Nanobody design against a bacterial leucine-rich repeat domain-containing protein

Target sequence: MIKLRNNRISKILGLSKLKDLATLTLSDNEISKIEGLGALTNLKSLVLDGNKITKIEGLGNLSNLNKLQLNNNNITEIKGLENSTELKILTLGGNPINPNLIEKLGGLDDKGYAYDPQKFVNYCR

Starting nanobody, numbered sequentially along the chain: QVQLVESGGGLVQAGGSLRLSCAASGSLSGFYVMGWYRQAPGKQRELVAAISRNPGTNYADSVKGRFTLSRDNAKNTVYLQMNSLKPEDTAVYYCNVYKSRNYWGQGTQVTVSS

Computed backbone of the complex, before any changes:
């Protein structure tokens, strides 16, 4: 478990040797790009709320990902989730995504949780 | 639970500019997104632009470079600056808030004459 909340981090670096890492929390940093996670194939929980992320990407090797939290980023499109087939928790609240697309995919609750994360995953395929 | 007040529509010649504003009130805590949609006669309502509190913006391809969406968080108000207007921009423009559901304004007419 690694929690580096509110630390002005702009790039995800130095994690490639932590192959057994199950939880990574990087909330309230300044990350603009999801990268550097490809070796973390055992990762189950990734929390990136309150960053500057513009694209959902870099998750292709994270097939065990169960929880992905992306509230309050700058994401504009629903892409990059096609391999997240185990995803049970997804947040996307406060991102500038077309609201009609959000509703088509089952919507978000008032805390940004998708009611049906797998609809978002399947949309990416 | 969310009320939206739109202003700023009207008639303008092609190449001109208009600025729309939308003030939101009511239950606006938490994670919500504001924006503008438009609907021309015989067409479906389409996204024009959306803005988060962060802020991050999302523009329809047809308006990129011509329209600018901004927000004043203290007033819960968004502004759509529409430059280089074209006749195909003629539509009713609806303010929108998404918070677990869509909330809509009553719409304001924008007419761009050639």

All structures and effects described here came from computation, and none was confirmed by experiment.

1. The first candidate carried Asn54Glu in CDR2, where the asparagine lay against target Asn74 and hydrogen-bonded to it and to Lys52. The swap was predicted to be deleterious. Glutamate only grazed Asn74, and although binder Ser100 reached target Asp110, both bonds were gone. A longer side chain that cannot donate hydrogen bonds probably suited this spot poorly.

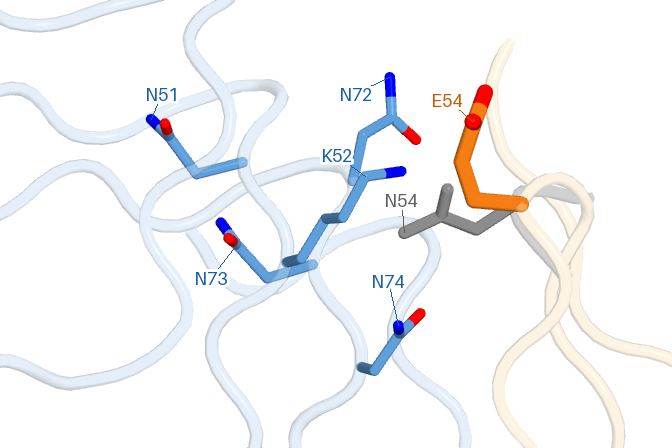
Asn54Glu near target Lys52 and Asn74, with the old side chain gray, the new one orange and target residues blue. Each close-up shows one of several predicted models, with close polar atoms joined by dashes; the text goes by what most predictions agree on, which may be fewer bonds.

2. Ser52Asp in CDR2 came with Asn96Val in CDR3. The serine rested on target Pro96, and the asparagine brushed target Pro99. A large predicted loss followed, and the nanobody could not be placed reliably. A charge beside the proline ring may have been costly, but neither swap was tested alone.

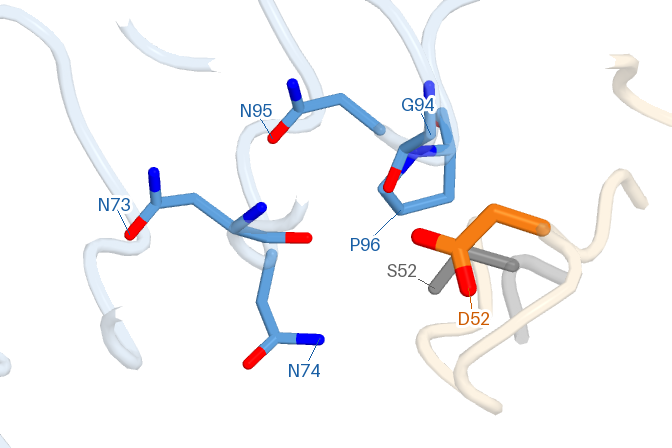
Ser52Asp among target Asn74, Gly94 and Pro96.

3. Thr57Ile changed a CDR2 residue that skimmed target Thr76 and Pro96. Alongside it, Tyr98Phe changed a CDR3 residue that packed against target Pro99, Ile102, Glu103 and Leu108, hydrogen-bonding to Glu103 and the Leu108 backbone. The pair was predicted to be deleterious. Ile57 made no lasting contact, Phe98 kept only Pro99 and Ile102, and framework Tyr37 and Leu47 lost some packing. The missing hydroxyl explained the lost bonds, though not necessarily the outcome.

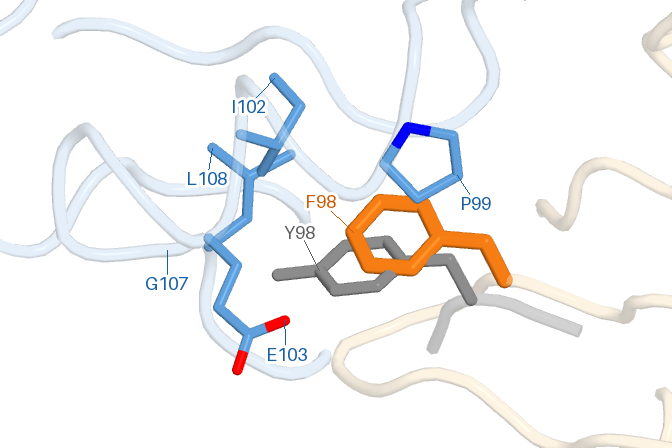
Tyr98Phe beside target Pro99, Ile102, Glu103 and Leu108.

4. Tyr98Phe returned, this time with Phe31Tyr in CDR1, where the phenylalanine touched target Asn71, Asn72, Gly93 and Lys111. The prediction was neutral, and the parent stayed. Tyr31 kept the same neighbors, Phe98 again lost its hydrogen bonds, and binder Val33 gained target Pro96. Either the hydroxyl at 98 was dispensable, pointing to Thr57Ile in the previous loss, or Tyr31 compensated.

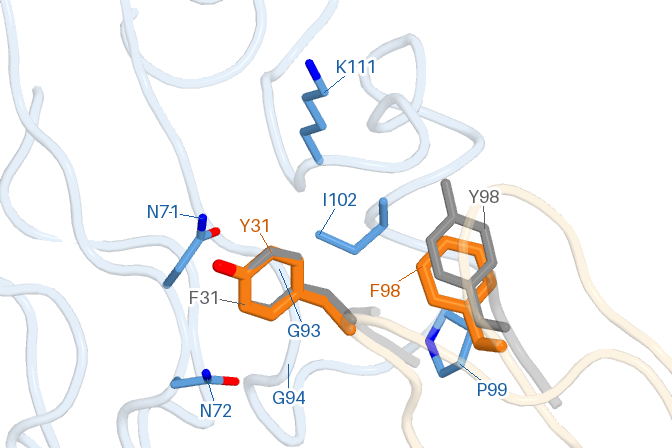
Phe31Tyr and Tyr98Phe with target Asn71, Asn72, Lys111, Pro99 and Ile102.

5. Gly56Ile added a side chain where CDR2 only just reached target Asn74 and Pro96. The result was a predicted loss. Isoleucine packed against both residues, so the contacts did not explain it. A bulky, branched residue may have strained a loop that glycine had left flexible.

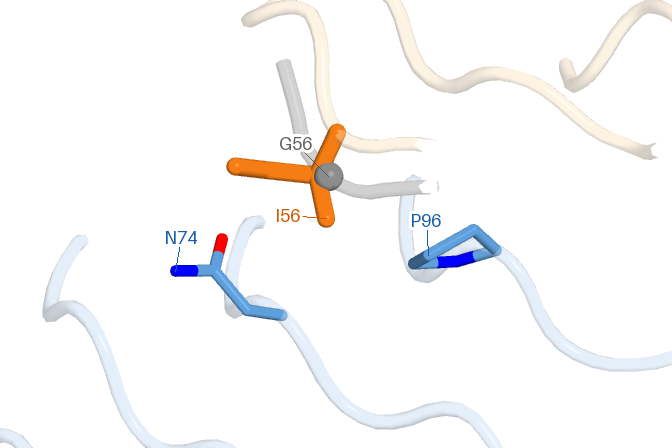
Gly56Ile facing target Asn74 and Pro96.

6. Val33Thr, Gly56Ala and Asn58Thr came together. In the parent, Val33 in CDR1 sat on target Gly94, and Gly56 grazed target Asn74 and Pro96. Asn58 in CDR2 packed against target Thr76 and Pro96, bonding to the proline's backbone. The combination was predicted to be strongly deleterious, with no dependable pose. Shorter threonine may have missed that bond, or added polarity at 33 may have hurt.

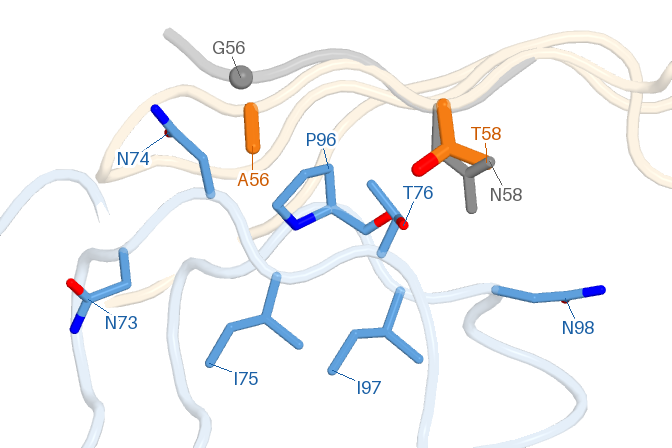
Asn58Thr and Gly56Ala laid onto the parent's pose, near target Asn74, Thr76 and Pro96.

7. Ser52Gly removed the side chain resting on target Pro96, while Gly56Asp put a charge at the light contact with target Asn74 and Pro96. The predicted loss was large, and the docking became uncertain. Lost support at 52 and a poorly accommodated charge at 56 were both plausible causes.

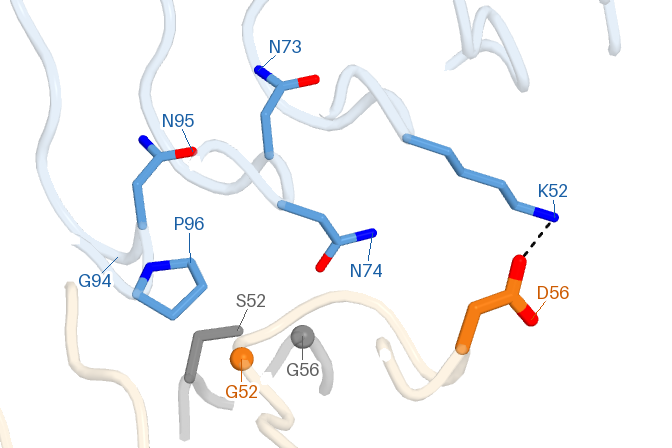
Ser52Gly and Gly56Asp around target Asn74, Gly94 and Pro96.

8. Asn102Leu replaced a CDR3 residue in faint contact with target Pro99, Asn100 and Glu103. This swap was predicted to be beneficial, and the candidate became the parent. Leucine settled against Pro99 and Glu103. Its nonpolar side chain probably covered the proline ring and the glutamate's carbon stem better than an amide could.

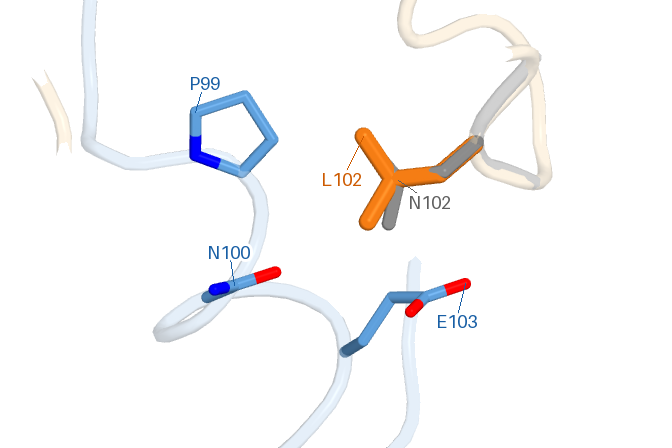
Asn102Leu beside target Pro99, Asn100 and Glu103.

9. Next came Asn54Ile, Tyr98Leu and Ser100Gly. In this parent, Asn54 bonded to target Asn74 and the backbones of Asn72 and Asn73. Tyr98 spanned target Pro99, Ile102, Glu103 and Leu108, and Ser100 in CDR3 lay on target Asp109. Together the swaps gave a large predicted loss. Ile54 touched Asn72 and Asn73 without bonding, Leu98 held only Pro99 and Ile102, and Gly100 made glancing contacts. New contacts from binder Val33 and Gly56 apparently could not offset thinning at both ends of the interface.

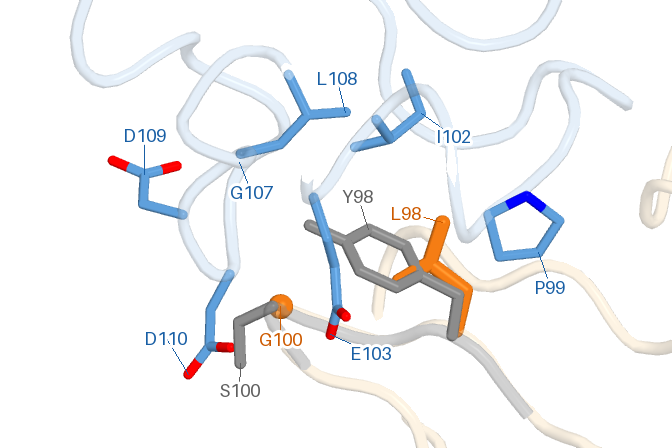
Tyr98Leu and Ser100Gly near target Pro99, Ile102, Leu108 and Asp109.

10. Val33Asp altered the residue sitting on target Gly94. On its own, it was predicted to be strongly deleterious. Aspartate hardly reached Gly94 and Asn95. Binder Phe31 and Ser52 found new contacts, but Asn54 lost its bond to target Asn74 and Ser100 left target Asp109. Glycine offers a charge no side-chain partner, so this patch likely preferred a nonpolar cover.

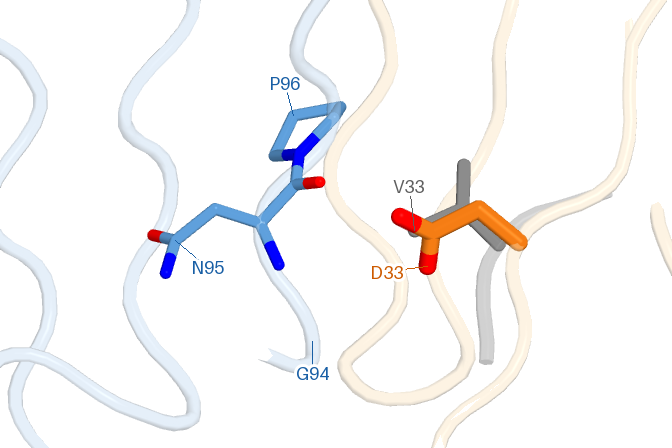
Val33Asp over target Gly94, Asn95 and Pro96.

11. Asn54Ser, Gly56Leu and Ser100Thr changed, respectively, the residue bonded to target Asn72 through Asn74, the glycine near target Pro96, and the serine on target Asp109. A large loss was predicted, and no trustworthy complex emerged. Shortening 54 and enlarging 56 echoed earlier losses, but the blame could not be divided.

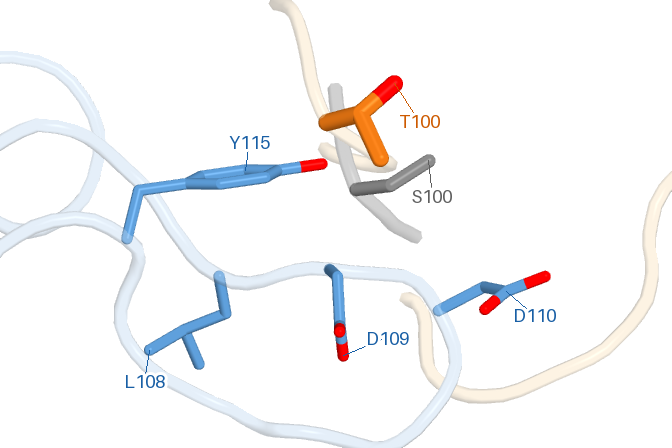
Ser100Thr near target Leu108, Asp109 and Asp110.

12. Ser52Leu enlarged a residue that now lightly touched target Asn73, Asn74, Gly94 and Pro96. The swap was predicted to be highly deleterious, leaving the binding orientation unresolved. Leucine probably did not fit that recess. Since candidates with aspartate and glycine had also lost, serine's small, uncharged side chain seemed well matched to it.

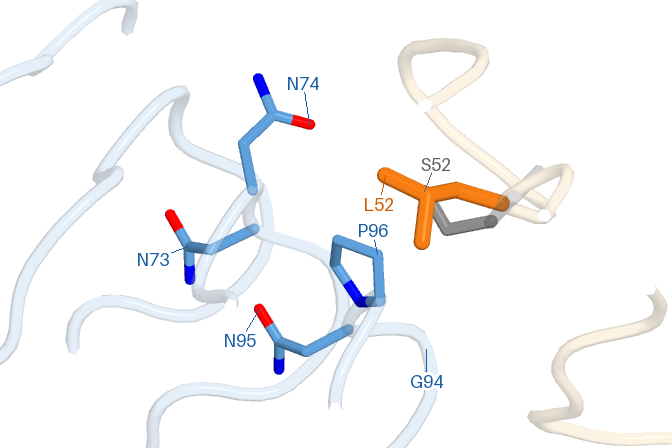
Ser52Leu among target Asn73, Asn74, Gly94 and Pro96.

13. Gly56Ala, at the light contact with target Asn74 and Pro96, was paired with Lys99Asn in CDR3, where lysine brushed target Asp110. A predicted gain made this the new parent. Alanine packed against Asn74 and Pro96, while the binder's Asn99 had no persistent partner. A methyl group may have filled the gap without isoleucine's strain, although the swaps were not separated. Alanine alone thus seemed an unlikely cause of the loss in candidate 6.

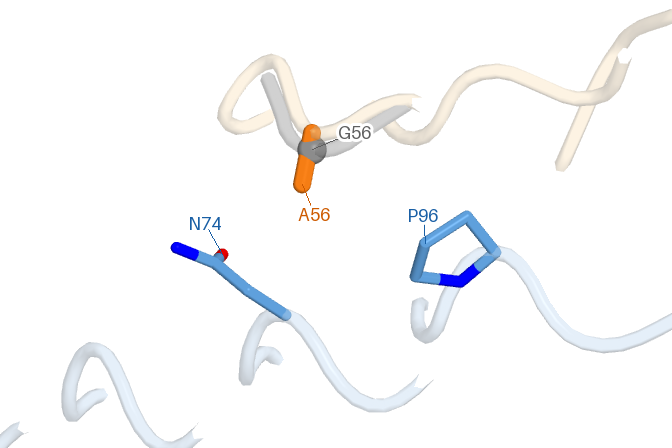
Gly56Ala facing target Asn74 and Pro96.

14. Ile51Tyr and Ala56Tyr introduced rings into CDR2. Ile51 had no regular target contact, while Ala56 lay against target Asn74 and Pro96. The outcome was a large predicted loss, without a credible pose. Crowding at 56 would fit the earlier pattern, though Tyr51 could also have distorted the loop.

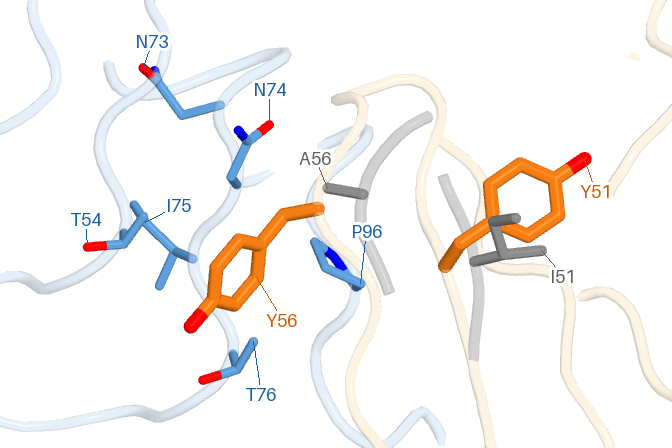
Ala56Tyr and Ile51Tyr laid onto the parent's pose, near target Asn74, Thr76 and Pro96.

15. Phe31Leu, Thr57Ser and Leu102Ile were combined. Phe31 touched target Asn71, Asn72, Gly93 and Lys111, with a backbone-to-backbone bond to Gly94. Thr57 skimmed target Thr76 and Pro96, and Leu102 rested on target Pro99. The set was predicted to be neutral and was not kept. Leu31 retained the bond and traded Asn72 for packing on Gly94, while Ser57 stayed peripheral. Ile102 added target Asn100 and Glu103, but Ala56 lost target Pro96. These conservative changes may have roughly balanced.

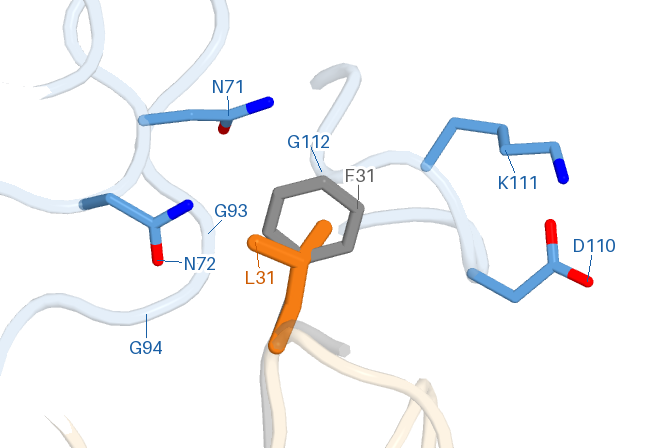
Phe31Leu near target Asn71, Gly93, Gly94 and Lys111.

16. Phe31Leu appeared again, with Val33Ile and Asn96Thr. Phe31 had the contacts just described, Val33 covered target Gly94, and Asn96 brushed target Pro99. The trio was predicted to be beneficial and was carried forward. Leu31 held Gly93, Gly94 and Lys111, Ile33 extended to Asn95, and Thr96 lacked a steady contact. The backbone of binder Leu102 also bonded to target Glu103. Isoleucine's extra reach was a plausible contributor, though it was never isolated.

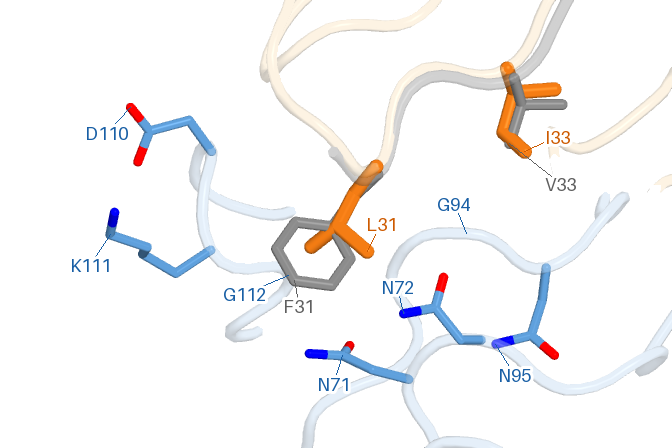
Phe31Leu and Val33Ile near target Gly94, Asn95 and Lys111.

17. Tyr32Asn in CDR1 and Thr96Ile in CDR3 replaced residues with no consistent target contact. The pair brought a predicted gain, and both were kept. Asn32 still had no partner, and Ile96 only grazed target Pro99. The contacts offered little explanation, so an indirect effect on loop shape remained a possibility.

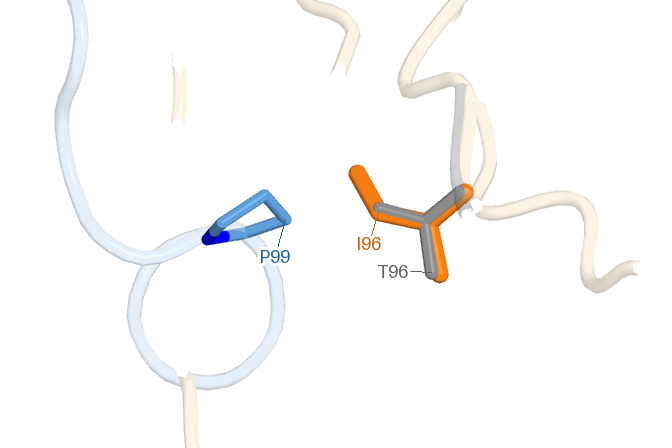
Thr96Ile near target Pro99.

Candidate 17 was the best overall, with a confidently modelled interface and a large predicted gain over the start. It carried Phe31Leu, Tyr32Asn, Val33Ile, Gly56Ala, Asn96Ile, Lys99Asn and Asn102Leu.

Final sequence: QVQLVESGGGLVQAGGSLRLSCAASGSLSGLNIMGWYRQAPGKQRELVAAISRNPATNYADSVKGRFTLSRDNAKNTVYLQMNSLKPEDTAVYYCIVYNSRLYWGQGTQVTVSS

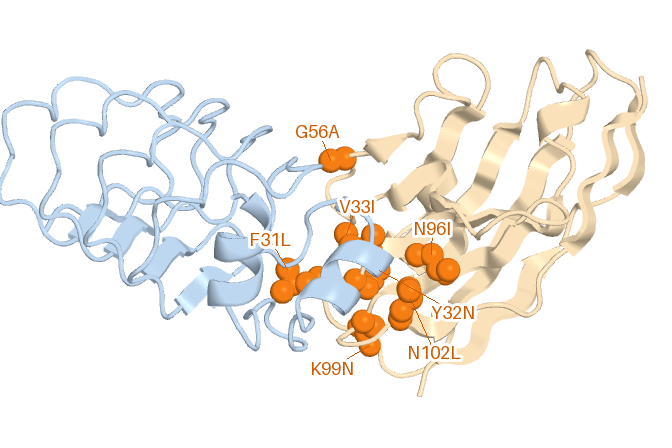
The final complex, with the target pale blue, the binder pale orange and side chains that differ from the start as orange spheres.

Against the target loop from Gly93 to Pro96, the predictions favored close, uncharged packing. That meant leucine or an aromatic residue at binder position 31, valine or isoleucine at 33, and alanine at 56. They also favored keeping Ser52, Asn54 and Asn58. The last of these bonded to the target's Pro96 backbone, whereas Asn54 was no longer among the main contacts in the final model.

At the target helix beginning at Pro99, the predictions favored leucine or possibly isoleucine at binder position 102 and an aromatic ring at 98, where tyrosine added bonds to target Glu103 and Leu108. Framework Tyr37 and Leu47, never varied, held target Asn98, with Tyr37 also reaching Pro99 and Asn100. The binder's Ser29 and Ser100 met the acidic edge at target Asp109 and Asp110.

The clearest things to avoid, by these predictions, were acidic residues at 33 and 54 and bulk at 52 and 56. Aspartate at 52 or 56 was also suspect, though it was seen only in combination with other swaps.